The target is the MobA-like NTP transferase domain-containing protein from Methanothermobacter.

Target sequence: MGNMISAVVAAAGRGSRMMRDMAELGLEPVHKLLLPLNGVTVIEATVKAVLSAGVDECIVVTGHRAGEVEEALSGMDVRVVRNDPVDVPLSASLLRGVRAAGGDIILCAAGDQPAVSPATLRRIAEHADGSTVSILARGESGWLDNARGIGMPLAAGADLLRDYLPLGDGNINPLLWMMLEDGVRLYGVEASRPIELVNINHYSDYLRIRDHFLRTNADGN

Starting nanobody, numbered sequentially rather than by an antibody scheme: EVQLVESGGGLVQPGGSLTLSCAASGFTSSPKFMAWYRQAPGKKRELVAGVFLKGIIFYMDSVKGRFTISRDNAKNSVYLQMNSLRAEDTAVYYCAARQKVSSGRRRTYWGQGTLVTVSS

Modelled complex:
């Protein structure tokens, strides 16, 4: 294969903000990745979009509630890698997925971004190479001179990610700043719709995403 | 040759304070990024705080508001002021610096570490 693309989906976090929000509202707390989106879970919707982007493999890195997350993904064309120990920073989770991957380009996605379309993910992967990180833009699009406010989804060369992920922690943004300082180029891919920019961290984020999926159930398929 | 020398570690009571210092030598120009990492027994090394040559600063969430990183570019030194220390801050703290080497590649240089113990 020429430019093999592996997706790495981060699905290992605690989801503590969602759990706290739900408890404060008197709701039975549920892990955010397992919340329903019109017939599927958040994690299923996210992984379906990633698979529809045309990646050559999809690795899902699990940790907290790994058994439940993996059950939700049963039957999907993914490979699961569990964190051991469970409580590791995001950069360590991503590195575990990258080390399991065979692709030249790695598409890194958060399990809590189900509204990012397959077309947007494909564009992100297409702009990445060994010296260019391609990222969902959160302001300016095109070539970026700063890493303000950006993170996942992103795509980069596998070797580049192996070099930088060991230097990170629970937030990958400092790694993007390091890359810029080191001469790596950042390319911002414009979101097709504002909803693509929403992570599910709080219950209000979930409601916004759920309402989107109820109105547009067939759009992302 | 590049050397990073940490100092300032020690035993401190919960709620106490320490200042860590790191002196970097052997760089031909100021490092682009200087940082403190820590490693507790049985855990992976993690980035605690970092400061870029251009002044951008990063802190891990659990230390925000308690720790302050600063650097002195003339001395190639980086400091970590640690206040309101907790038992979970107990770790070996490592100074790190990133700079391009003669081949144009990027390299992270590490100190030998200084132990911080927070205990009654």
């Amino acid at each position: 294969m020429g430019n093999m693309i592996s997706a790495v989906v981060a699905a290992a976090g605690r989801g503590s903000r969602m759990m706290r929000d739900m408890a404060e509202l008197g709701l039975e707390p549920v892990h955010k990745l397992l919340l329903p989106l019109n017939g599927v879970t958040v994690i299923e919707a996210t992984v379906k979009a990633v698979l529809s982007a045309g990646v050559d493999e999809c690795i899902v890195v699990t940790g907290h509630r790994a058994g439940e997350v993996e059950e939700a993904l049963s039957g999907m064309d993914v490979r699961v890698v569990r964190n051991d120990p469970v409580d590791v920073p995001l950069s360590a989770s991503l590195l575990r997925g990258v080390r399991a991957a065979g692709g030249d380009i790695i598409l890194c996605a958060a399990g809590d971004q189900p509204a990012v379309s397959p077309a947007t993910l494909r564009r992100i992967a297409e702009h990445a190479d060994g010296s260019t990180v391609s990222i969902l833009a959160r302001g300016e699009s095109g070539w970026l001179d700063n890493a303000r406010g950006i993170g996942m989804p992103l795509a980069a060369g596998a070797d580049l990610l192996r070099d930088y992920l060991p230097l990170g922690d629970g937030n990958i943004n400092p790694l993007l700043w390091m890359m810029l300082e080191d001469g790596v180029r950042l390319y911002g891919v414009e979101a097709s719709r504002p909803i693509e920019l929403v992570n599910i961290n709080h219950y209000s984020d979930y409601l916004r995403i759920r309402d989107h999926f109820l109105r547009t159930n067939a759009d992302g398929n | 040759e590049v050397q990073l020398v940490e100092s300032g570690g020690g035993l401190v009571q919960p709620g106490g304070s320490l200042t860590l210092s790191c002196a970097a030598s052997g760089f031909t120009s100021s490092p682009k990024f200087m940082a403190w990492y820590r490693q507790a027994p049985g855990k992976k090394r993690e980035l605690v705080a970092g400061v870029f040559l251009k002044g951008i600063i990063f802190y891990m969430d659990s230390v925000k508001g308690r720790f302050t990183i600063s650097r002195d570019n003339a001395k190639n030194s980086v400091y970590l002021q640690m206040n309101s220390l907790r038992a979970e801050d107990t770790a070996v703290y490592y100074c790190a610096a990133r700079q391009k080497v003669s081949s144009g590649r990027r390299r992270t240089y590490w100190g030998q570490g200084t132990l911080v113990t927070v205990s009654s």

All structures and outcomes here come from a structural model and, though plausible, have not been checked by experiment.

## Trial 1: L53G, F58Y

Both mutations are in the binder's CDR2, where L53 has no stable contact and F58 rests against target P174. The pair is predicted to improve binding and becomes the parent sequence. The G53 backbone hydrogen-bonds to target E181, while Y58 stays on P174 and adds a hydrogen bond to target D169. Binder F52 also reaches P174, though binder R106 lets go of target Y164. Glycine's flexibility and tyrosine's hydroxyl may both contribute.

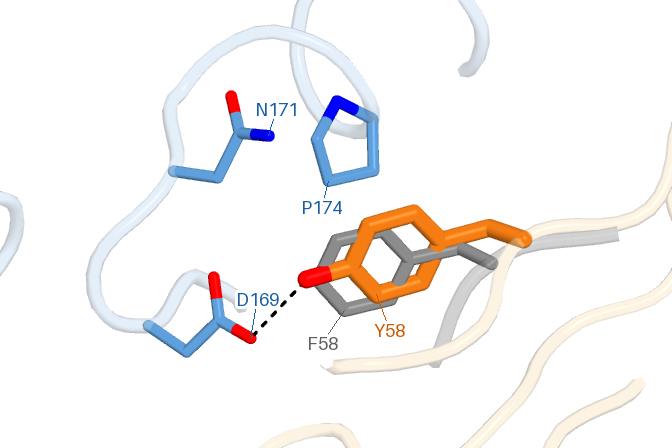
F58Y, with the old side chain in gray, the new one in orange, and target D169, N171 and P174 in blue. Each close-up shows one of several predicted models, with close polar atoms joined by dashes; the text follows the consensus of the predictions, so the two can differ.

## Trial 2: F52V, G53S, T108S

In CDR2, F52 lies against target P174, W177, M178 and E181, and G53 bonds to E181; in CDR3, T108 grazes target L167. By the model, the variant is far less likely to bind. It has no reliable placement on the target. Valine probably cannot cover the surface that the ring did, but the three effects cannot be separated.

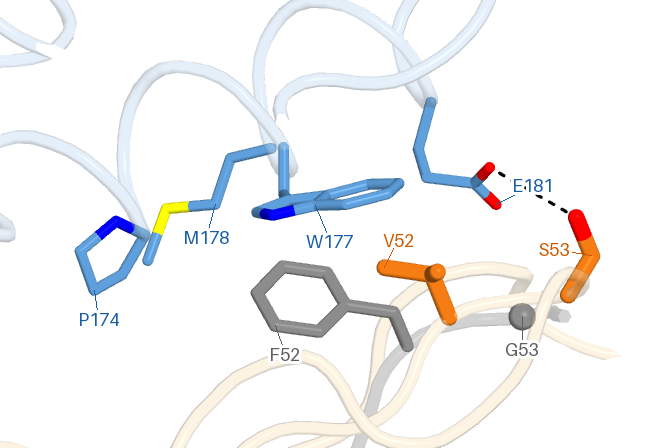
F52V and G53S with target P174, W177, M178 and E181.

## Trial 3: Y58V, R98F

Binder Y58 contacts target D169 and P174. R98, in CDR3, runs along target L167 and M178 and forms a salt bridge with D182. Replacing both ranks far worse, leaving no dependable pose. Neither replacement can make the polar bond of the residue it displaces, and either loss could matter.

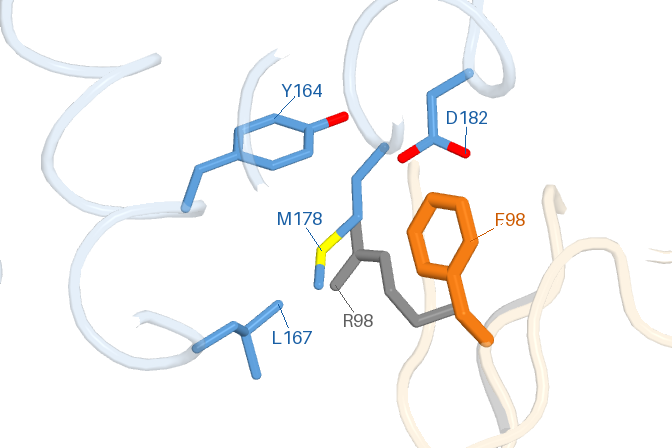
R98F laid onto the parent's pose, with target Y164, L167, M178 and D182.

## Trial 4: G53L, R106F

Leucine returns in place of G53, which bonds to target E181. Phenylalanine replaces CDR3's R106, which holds target D182 through packing, a salt bridge and a hydrogen bond to its backbone. The modelled interaction gets much weaker, and the binder's position becomes uncertain. A bulky, uncharged ring may suit this acidic spot poorly, though the leucine probably shares the cost.

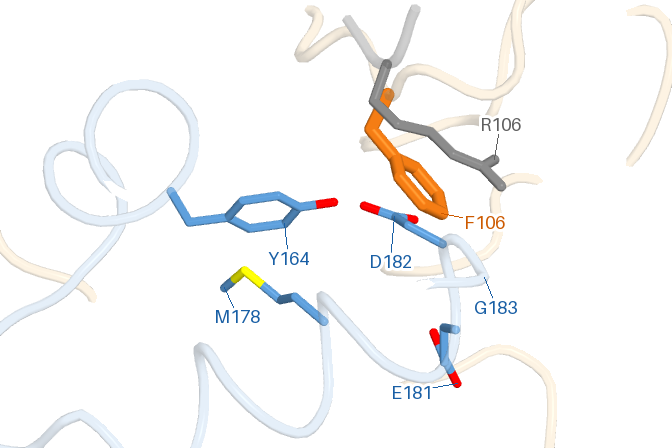
R106F overlaid on the parent's pose, near target Y164, E181 and D182.

## Trial 5: G53L, I56M

The same change at G53, the partner of target E181, now comes with one at I56, a CDR2 residue leaning on target W177. This combination is predicted to impair binding. M56 keeps the W177 contact, but L53 loses the bond to E181 and binder F52 leaves target P174. Binder R106 trades its bond to the target D182 backbone for contact with Y164. These shifts undo much of trial 1, making leucine the likelier cause.

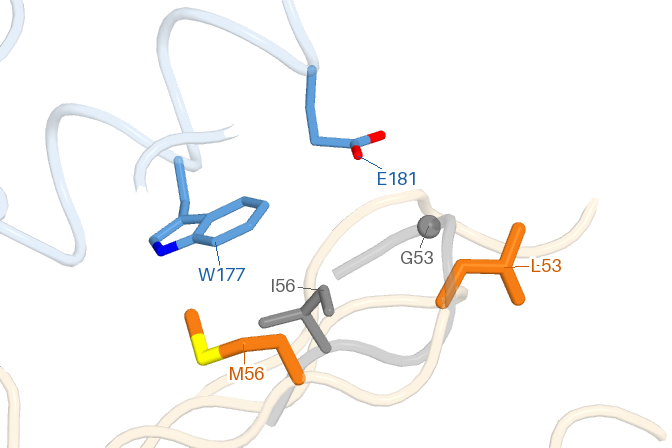
I56M and G53L with target W177 and E181.

## Trial 6: F52W

A larger aromatic replaces binder F52, amid target P174, W177, M178 and E181. The mutation is predicted to destabilize the complex severely, and no trustworthy pose emerges. The site seems to fit phenylalanine closely, with little room for a double ring.

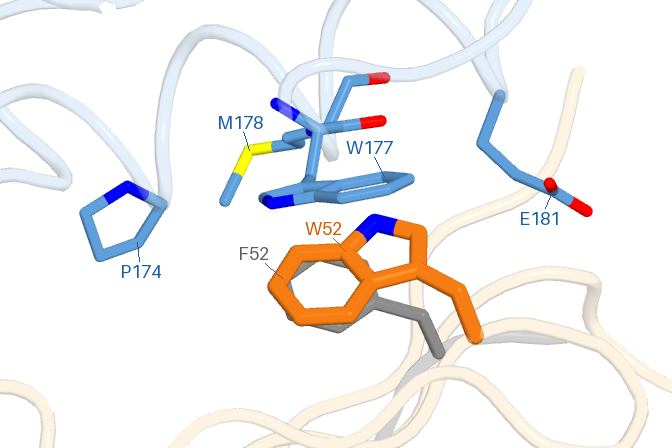
F52W among target P174, W177, M178 and E181.

## Trial 7: G53Q

Glutamine takes the place of binder G53, whose backbone bonds to target E181. The design ranks far worse. Q53 finds no lasting partner, binder F52 loses target P174, and binder R106 loses its bond to the target D182 backbone. A new salt bridge from binder K43 to target D87 does not compensate. The loop may need a shape that glycine adopts more easily than glutamine or leucine.

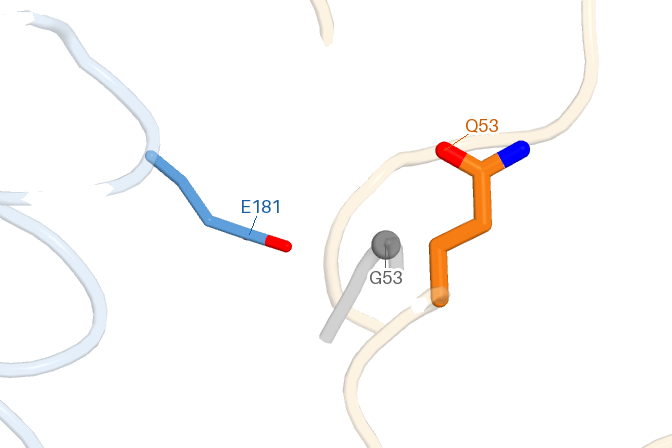
G53Q beside target E181.

## Trial 8: I56E, R106V

Binder I56 sits on target W177, and binder R106 pairs with target D182. With both mutated, the modelled interaction gets stronger, and this becomes the parent sequence. E56 stays on W177 and forms a salt bridge with target R148. V106 keeps only the packing against D182, and K32 in CDR1 now meets target E181. The new charge pair may explain the gain, though neither mutation is tested alone; arginine at 106 is evidently dispensable in this setting.

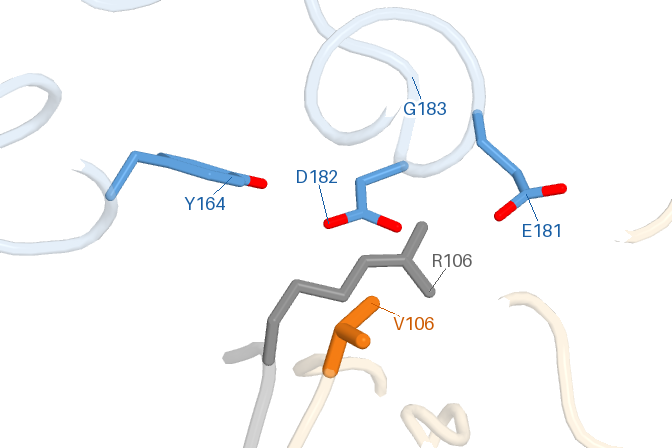
R106V with target Y164, E181, D182 and G183.

## Trial 9: K54S

K54, in CDR2, only brushes target E181. Serine here is predicted to stabilize the complex and is carried forward. S54 lightly touches target W177 and E181, and binder Y58 gains packing against target D169. A shorter side chain may let the loop settle closer, but the contacts explain little.

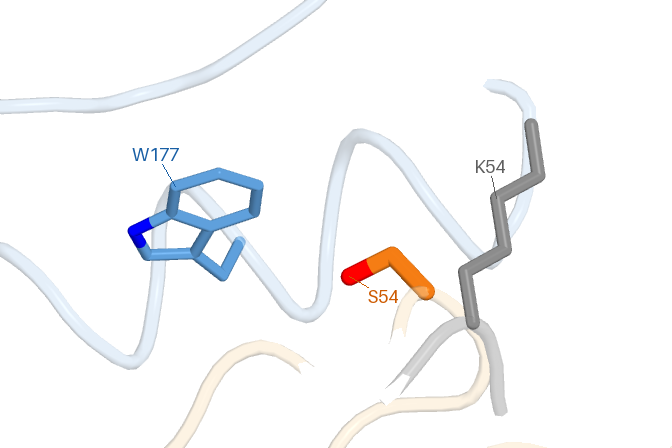
K54S next to target W177.

## Trial 10: K32R, R98K

These swaps preserve charge at binder K32, which touches target E181, and binder R98, which bridges to target D182. Together they are predicted to impair binding greatly, and the model cannot place the binder with confidence. Charge alone appears insufficient: lysine may lack the reach and bonding geometry needed at 98, or arginine may crowd position 32.

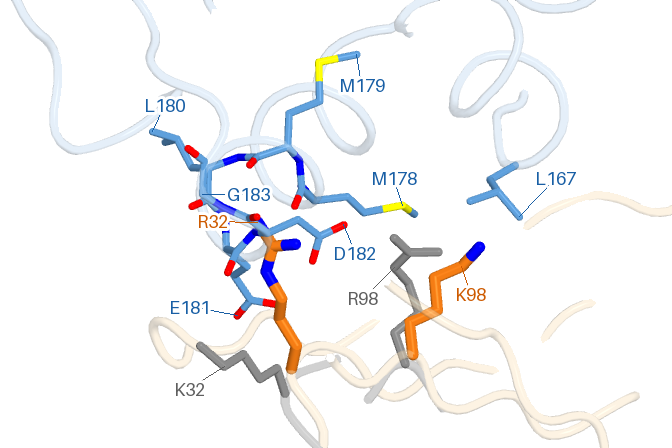
R98K and K32R laid onto the parent's pose, with target residues including L167, M178, E181 and D182.

## Trial 11: K32N, F33M, E56V

In CDR1, K32 touches target E181 and F33 touches target M178; in CDR2, E56 engages target R148 and W177. The triple mutant ranks far worse. N32 hardly reaches E181, M33 stays on M178, and V56 keeps W177 without the salt bridge. Binder S54 gains a backbone hydrogen bond to E181. The lost charge pair, looser CDR1 packing or both could be responsible.

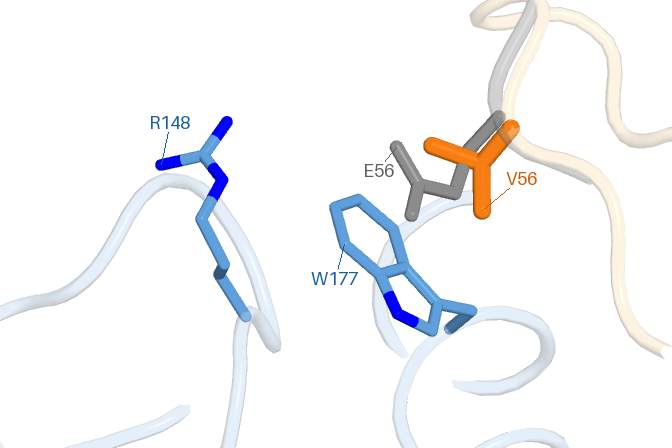
E56V with target R148 and W177.

## Trial 12: Y58V, R98F

The mutations of trial 3 recur in the current parent sequence, where Y58 contacts target D169, N171 and P174, and R98 pairs with target D182. Binding is again far less likely by the model, with no credible pose. The intervening gains apparently cannot make up for losing these two side chains.

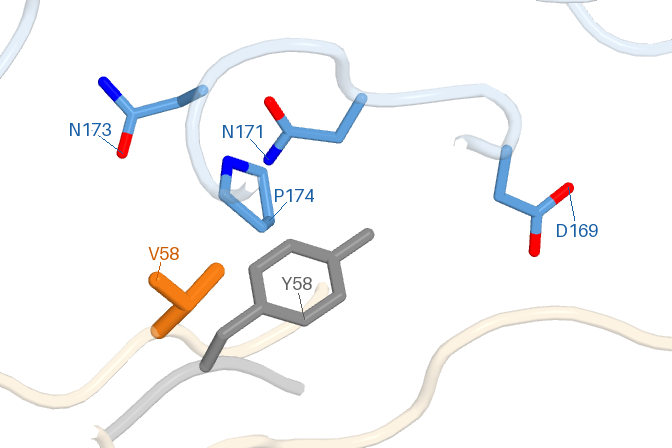
Y58V with target D169, N171, N173 and P174.

## Trial 13: Y58N

Asparagine replaces binder Y58, which hydrogen-bonds to target D169 and lies against it, N171 and P174. The modelled interaction gets much weaker, and no reliable arrangement is found. Asparagine can donate hydrogen bonds, but is probably too short to reach D169 while covering the proline.

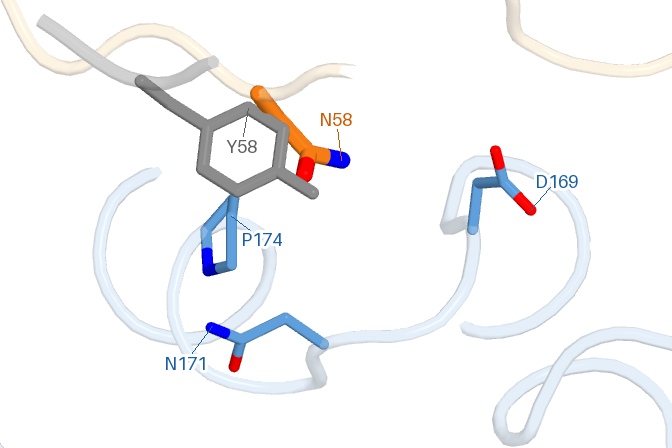
Y58N with target D169, N171 and P174.

## Trial 14: Y58F

This mutation removes only the hydroxyl of binder Y58, the group suited to bonding with target D169. It is predicted to destabilize the complex, though less than asparagine does. F58 keeps target P174 but loses D169 and N171. The comparison suggests that the ring provides the basic fit and the hydroxyl adds to it.

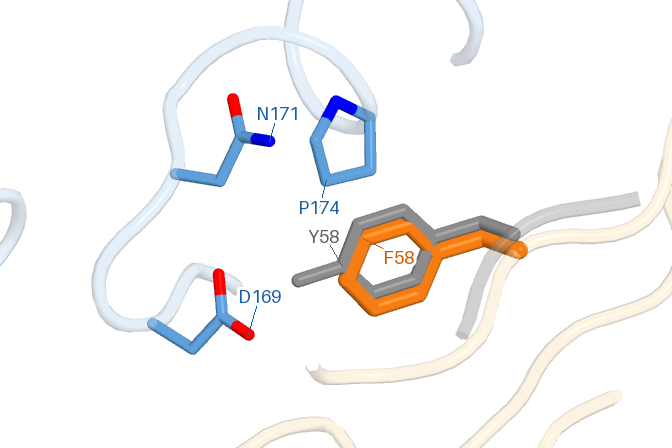
Y58F with target D169, N171 and P174.

## Trial 15: Q99A, K100R, G104R

None of these three CDR3 residues has a persistent target contact in the parent sequence. The variant is more likely to bind, by the model, and all three mutations are kept. R100 hydrogen-bonds to the backbone of target D182, while A99 and R104 make no stable contact. Binder S54 gains a backbone bond to target E181, and binder R98 regains target L167 and M178. Arginine's reach at 100 is a plausible cause, but the other two may help shape the loop.

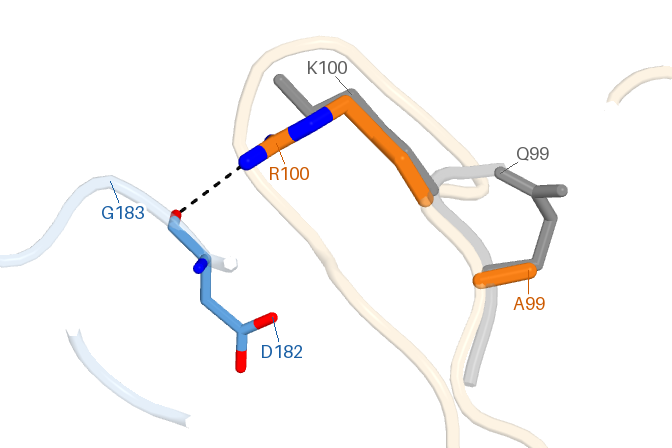
K100R and Q99A with target D182 and G183.

## Trial 16: R98Y

Tyrosine replaces binder R98, which lies along target L167 and M178 and pairs with D182. The design ranks far worse and has no well-defined pose. A ring could offer packing but no positive charge, so the salt bridge probably matters, consistent with the variants carrying R98F.

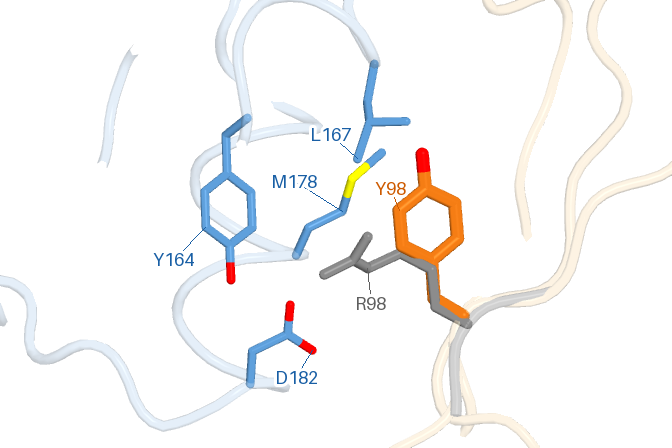
R98Y overlaid on the parent's pose, with target Y164, L167, M178 and D182.

## Final design and target preferences

The best design comes from trial 15 and ranks far better than the start, with a confidently predicted interface. It carries L53G, K54S, I56E, F58Y, Q99A, K100R, G104R and R106V.

Final sequence: EVQLVESGGGLVQPGGSLTLSCAASGFTSSPKFMAWYRQAPGKKRELVAGVFGSGEIYYMDSVKGRFTISRDNAKNSVYLQMNSLRAEDTAVYYCAARARVSSRRVRTYWGQGTLVTVSS

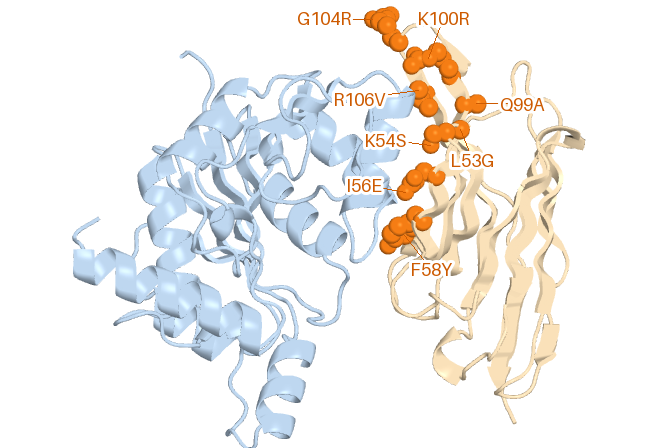
The final complex, with the target in pale blue, the binder in pale orange and side chains that differ from the start as orange spheres.

The predictions favor a binder that covers the target's hydrophobic helical surface at L167, P174, W177 and M178 and bonds to the neighboring acids D169, E181 and D182. In CDR2, that means phenylalanine at 52 for close packing, tyrosine at 58 for both ring and hydroxyl, and glycine at 53 followed by a small serine, whose backbones bond to target E181. Glutamate at 56 rests on target W177, although its salt bridge to R148 is absent from the final model.

In CDR3, the predictions favor arginine at 98 to pair with target D182, and possibly another at 100 for that residue's backbone; valine suffices at 106. Binder K32 and F33 add packing, as do the framework residues Y37, K44 and L47, which no trial varies.

By the model, the clearest things to avoid are tryptophan at 52, a long side chain at 53, loss of the ring or hydroxyl at 58, and an aromatic at 98. Valine at 52, lysine at 98 and phenylalanine at 106 are also suspect, but are tested only alongside other mutations.